Interviewer: How does an antibody grip a surface where acidic and basic side chains lie among exposed hydrophobic ones? That is the problem posed by this site on a DUF3846 domain-containing protein from Cytophagales.

The target: MRLIKIDPNTQTIEYVESTGKLNSLRELIECRMIDVCARQDNGDSLTVDDEALFLEPQPFAFRFGNYGQPVHGIALLTGTDEEGRTAEPTMTLEEAQQCVEWMGNVYTSPSFTVVPLYDRVLMPGIYPN

The starting Fv: VH: QVQLQESGPGLVKPSQTLSLTCSFSGFSLSDDDIEIGWIRQPSGKGLEWLAHIREYDNKYYNPSLKSRLTISKDTSKNQVSLKITSVTAADTAVYFCARREILQGSRSSWGQGTLVTVSS VL: DIQMTQSTSSLSASVGDRVTITCRASQQFGNDVNWYQQKPGKAVKLLIYWVKRLQSGVPSRFSGSGSGTDYTLTISSLQQEDFATYFCQQYYLRRWTFGQGTKLEIK

Designer: It has to match the chemistry patch by patch. All structures and binding outcomes here are computed, not measured. Numbering is sequential along each chain; binder residues carry VH or VL, and the others are the target's.

Interviewer: How does VH N58A + VH S106V change affinity for the target?

Designer: Probably raises it, so this becomes the working design. VH A58 lies against M33, as the asparagine does, and VH Y56 now joins it there, although VL R94 loses its salt bridge to E51. VH 106 has no lasting contact either way. A small side chain may suit the methionine, but neither edit is tested alone.

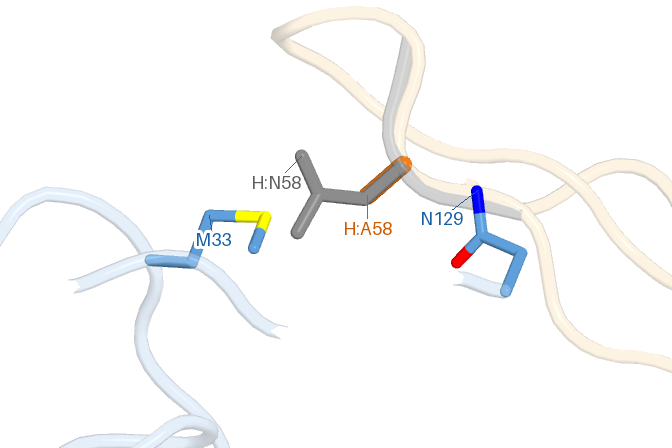
VH N58A with target M33 and N129; in close-ups the old side chain is gray, the new one orange and target residues blue. The close-ups each come from a single predicted structure, whose polar contacts are dashed; the text counts only contacts that most of the models share.

Interviewer: How does VL G30S look for binding?

Designer: Unremarkable, with predicted binding about the same. The glycine grazes C37, A38, R39 and Y67. Serine finds no stable partner, and neighboring VL N31 loses its hydrogen bond to the R39 backbone. The working design stands.

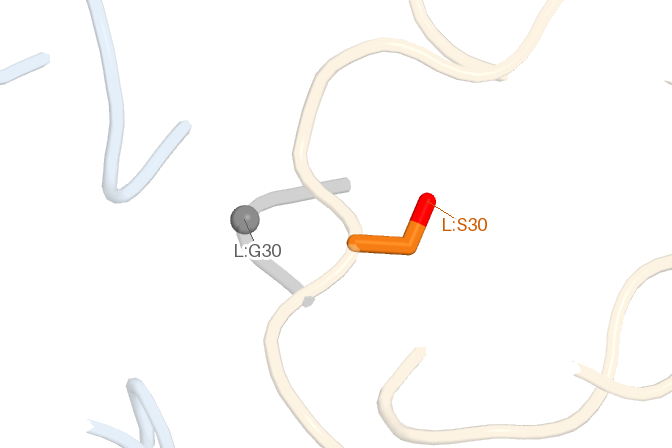
VL G30S, with no target residue near enough to draw.

Interviewer: Briefly: VH Y56W + VH A58T + VL G30E and binding?

Designer: Predicted to impair it, so none is kept. Both VH positions retain their contacts, while VL E30 meets C37 and Y67 and pairs with R39. However, VH R100 now sits near that same positive R39, and VL W50 and VL R53 lose contact with G84 and D81, respectively. Those costs may outweigh the new salt bridge.

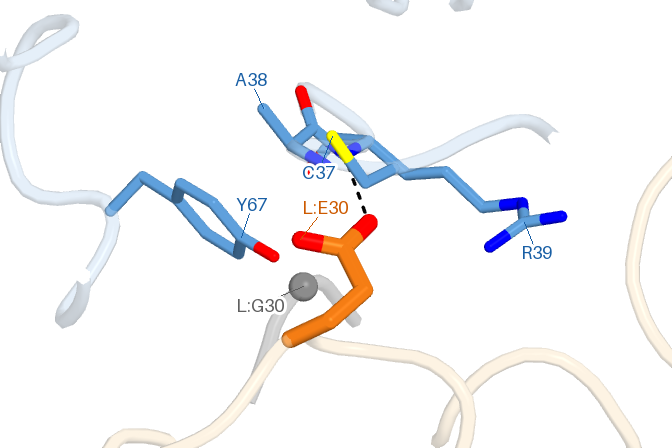
VL G30E with target C37, A38, R39 and Y67.

Interviewer: Rate VH R54M as positive, negative, or null for affinity.

Designer: Strongly negative, most likely. The arginine rests on M33, hydrogen-bonds to the I34 backbone and forms a salt bridge with D50. With methionine, the model cannot place the antibody reliably. Methionine is long and flexible too, but its side chain has neither charge nor a hydrogen-bond donor, which probably explains the drop. Arginine stays.

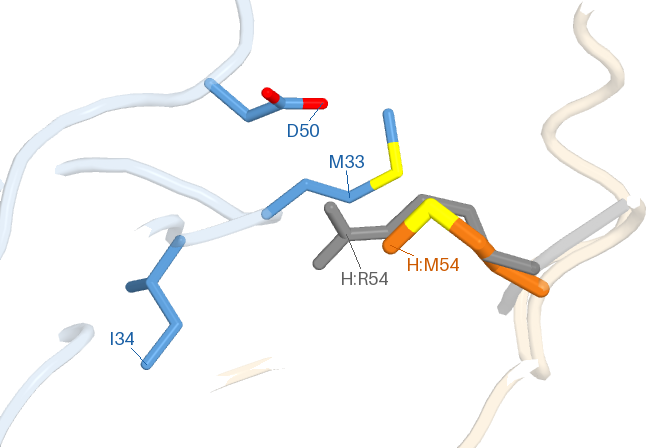
VH R54M laid onto the earlier pose, with target M33, I34 and D50.

Interviewer: Can you tell me whether VH R100N + VL D32L damages the interface?

Designer: Yes, binding likely suffers badly, and both are dropped. In the working design, VH R100 pairs with D35 and VL D32 with R39. The edits remove both binder charges, and no trustworthy pose emerges. At least one of those salt bridges seems important, though I cannot say which.

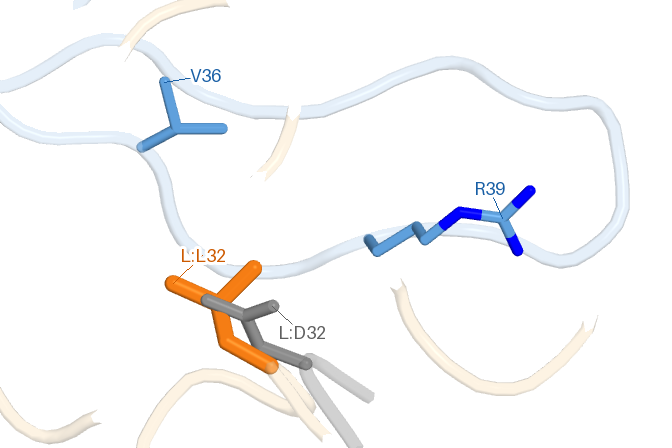
VL D32L with target V36 and R39.

Interviewer: How does VH I102K + VL Q28S + VL Y92H change affinity?

Designer: Probably leaves it unchanged, so the working design stays. VH K102 leans on D35 as the isoleucine does, without forming a salt bridge. VL S28 trades contacts with N66 and G68 for a backbone hydrogen bond to Q69, while VL H92 loses the tyrosine's bond to Q69. Placing opposite charges close together does not guarantee that they pair.

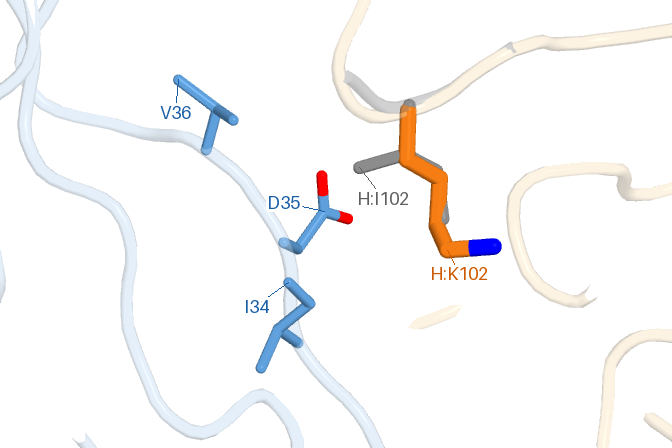
VH I102K with target I34, D35 and V36.

Interviewer: How does VH A58H + VL Q28S look for binding?

Designer: Poor; modelled binding deteriorates, and neither is kept. VH H58 still touches M33, but VH Y56 no longer does, perhaps because the larger ring crowds that patch. VL S28 gives up the glutamine's contacts with N66 and G68 and only brushes Q69. Either edit could be responsible.

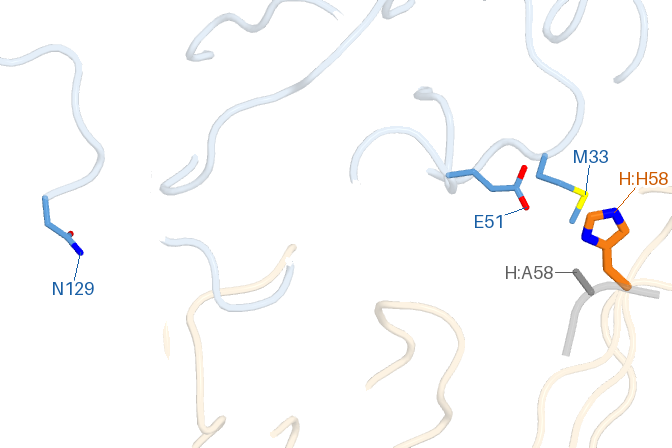
VH A58H with target M33, E51 and N129.

Interviewer: Briefly: VH R107A + VL F29M and binding?

Designer: Expected to improve it, and both enter the working design. VL F29 only skims Y67, whereas the flexible methionine settles against F112, a plausible hydrophobic match. VH 107 loses a marginal contact with E83, and VH Q104 gains a hydrogen bond to the G84 backbone. The benefit could come from either chain.

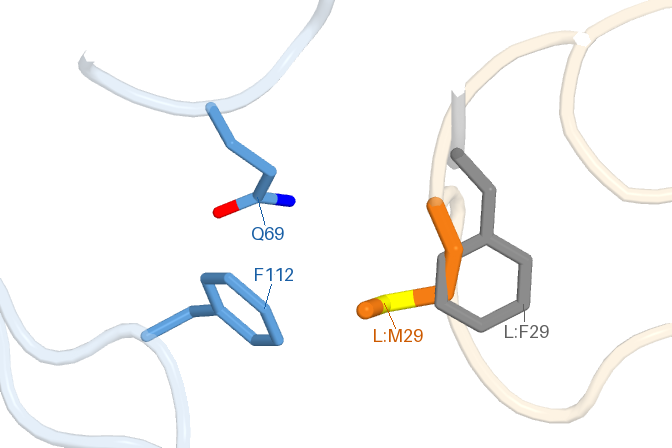
VL F29M with target Q69 and F112.

Interviewer: Rate VH G105D + VL M29F + VL G30S for affinity.

Designer: Negative, most likely, so the working design holds. VH D105 turns a faint contact with R39 into a salt bridge, but restoring phenylalanine takes VL 29 off F112. VL S30, like the glycine, hardly reaches Y67. The lost packing may contribute, though the edits cannot be separated here.

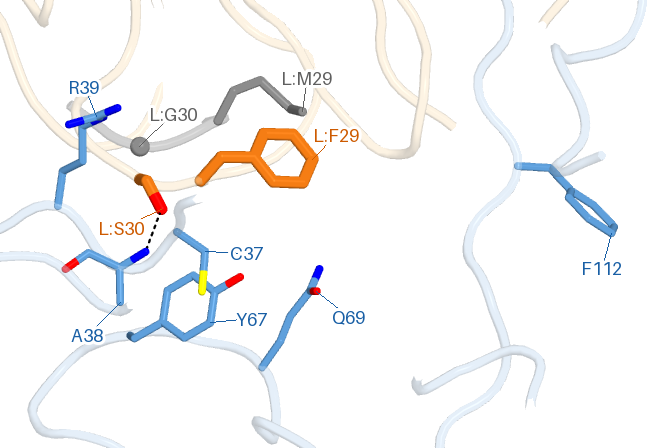
VL M29F + VL G30S with target C37, A38, R39, Y67, Q69 and F112.

Interviewer: Would VH G105D + VL G30S damage the interface?

Designer: Yes, binding likely suffers even with VL M29 retained, and the pair is set aside. VL S30 now rests against Y67, but VH D105 sits near the acidic D35 instead of pairing with R39. Repulsion is a possible cost in this pose.

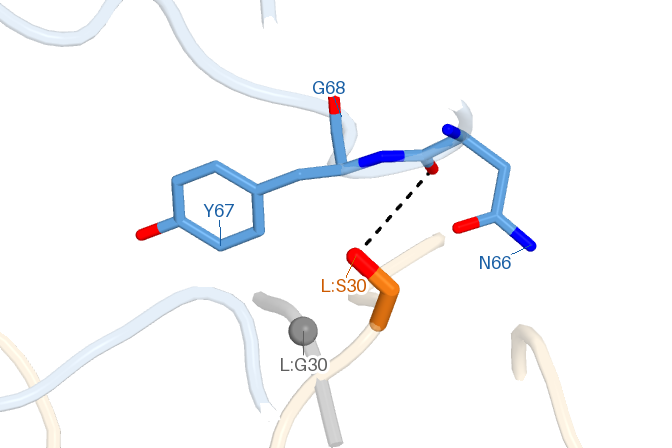
VL G30S with target N66, Y67 and G68.

Interviewer: How does VH G105D + VH A107I + VL Q27V change affinity?

Designer: Probably raises it, and all three join the working design. VL V27 packs against F112, which the glutamine only grazes, and framework residue VL I2 joins in. VH D105 just brushes V36, and VH 107 stays off the target. Better hydrophobic cover for F112 is a reasonable explanation, but no edit earns the credit alone.

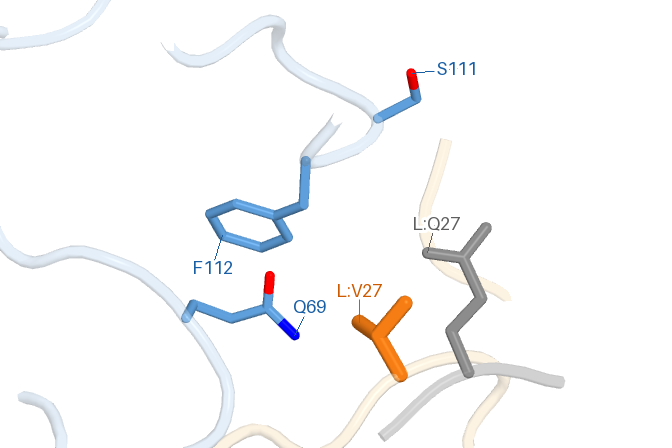
VL Q27V with target Q69, S111 and F112.

Interviewer: How does VH Q104Y + VL G30L + VL N31S look?

Designer: Unremarkable, with no clear change in computed binding, so none carries forward. The pose shifts. VH Y104 replaces a hydrogen bond to G84 with packing, and VL L30 lies against Y67, while VL S31 loses the asparagine's bonds to R39 and D41. New packing may roughly offset the lost polar contacts.

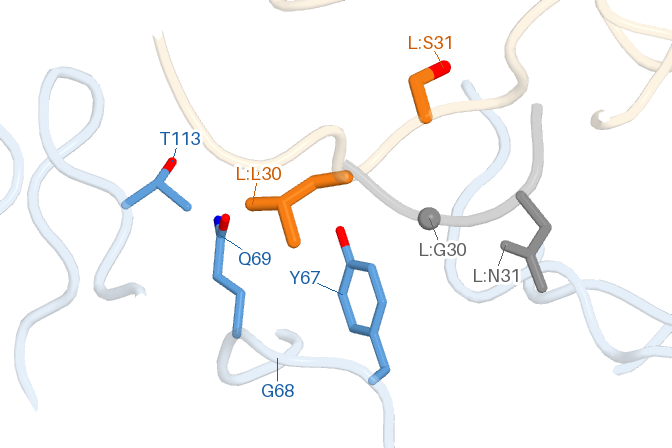
VL N31S + VL G30L with target Y67, G68, Q69 and T113.

Interviewer: Briefly: VL G30S on the present working design, and binding?

Designer: Predicted to improve it, so serine is kept. Where glycine only skims R39 and Y67, the serine's backbone hydrogen-bonds to that of A38. VL M29 gains a backbone bond to Y67, although VL N31 loses some bonding. The same edit is neutral on an earlier working design, so its value seems to depend on how the surrounding residues position the loop.

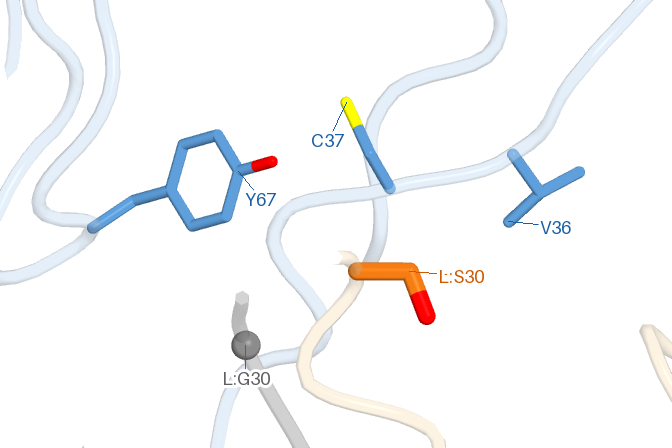
VL G30S with target V36, C37 and Y67.

Interviewer: Rate VH Y60K as positive, negative, or null.

Designer: Very negative, most likely, so tyrosine stays. It makes only glancing contact with M33 and E51, and lysine makes no consistent contact. VH E55 comes off M33, and VL Q28 off Y67 and G68. The ring may support the binder's own loops, but its direct contacts do not explain so large a drop.

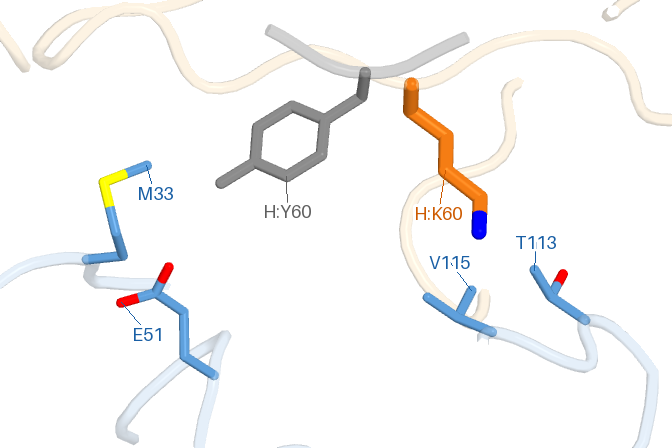
VH Y60K with target M33, E51, T113 and V115.

Interviewer: Can you tell me whether VH L103F + VL L93H damages the interface?

Designer: Yes, binding likely suffers greatly, and neither is kept. VH F103 preserves the leucine's contacts with L22 and L25 and adds a backbone hydrogen bond to R39. VL L93 covers L53, F54 and P110, whereas the more polar histidine reaches only L53. I suspect that loss, though the phenylalanine may share the blame.

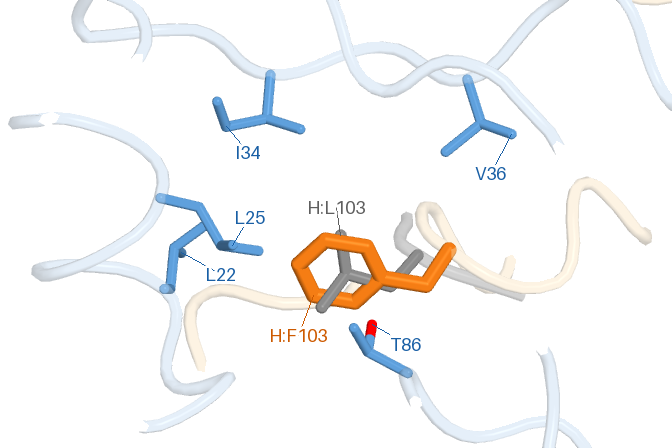
VH L103F with target L22, L25, I34, V36 and T86.

Interviewer: Which design ranks highest overall?

Designer: The one carrying VH N58A + VH G105D + VH S106V + VH R107I + VL Q27V + VL F29M + VL G30S. Its predicted binding is far better than the start's, and its interface is modelled with confidence.

Its sequence: VH: QVQLQESGPGLVKPSQTLSLTCSFSGFSLSDDDIEIGWIRQPSGKGLEWLAHIREYDAKYYNPSLKSRLTISKDTSKNQVSLKITSVTAADTAVYFCARREILQDVISSWGQGTLVTVSS VL: DIQMTQSTSSLSASVGDRVTITCRASVQMSNDVNWYQQKPGKAVKLLIYWVKRLQSGVPSRFSGSGSGTDYTLTISSLQQEDFATYFCQQYYLRRWTFGQGTKLEIK

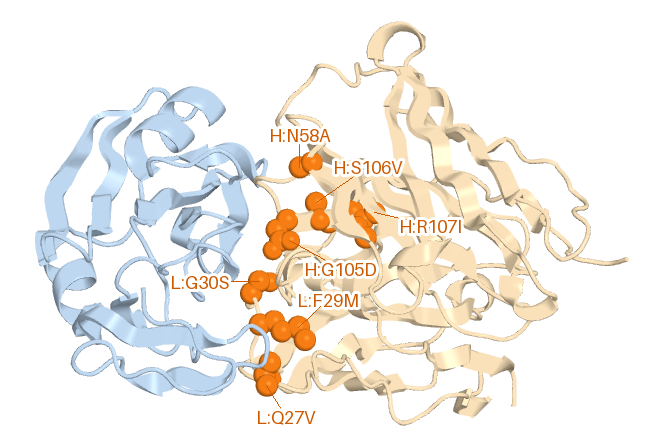
The whole final complex, with the target pale blue, the binder pale orange and side chains that differ from the start as orange spheres.

Interviewer: So what does this target want from a binder?

Designer: The predictions favor matched charges. The clearest case is arginine at VH 54, facing D50 and the I34 backbone. They also favor keeping VH R100 and VL D32, tested only together, though of their two salt bridges only that of VL D32 to R39 appears in the final interface. Acidic VH D32 and VH E55 pair with R26 but are never varied.

Around those charges, the favored designs offer nonpolar side chains: a small VH A58 beside VH Y56 on M33, VH L103 on L22 and L25, VL L93 on L53, F54 and P110, and VL V27 on F112. VL 28 to 31 contribute hydrogen bonds involving backbone atoms, with serine at VL 30 helping only in the final setting.

The predictions argue against removing the paired charges or putting lysine in place of VH Y60. More tentatively, they disfavor histidine at VL 93, larger residues at VH 58, and like charges near D35 or R39.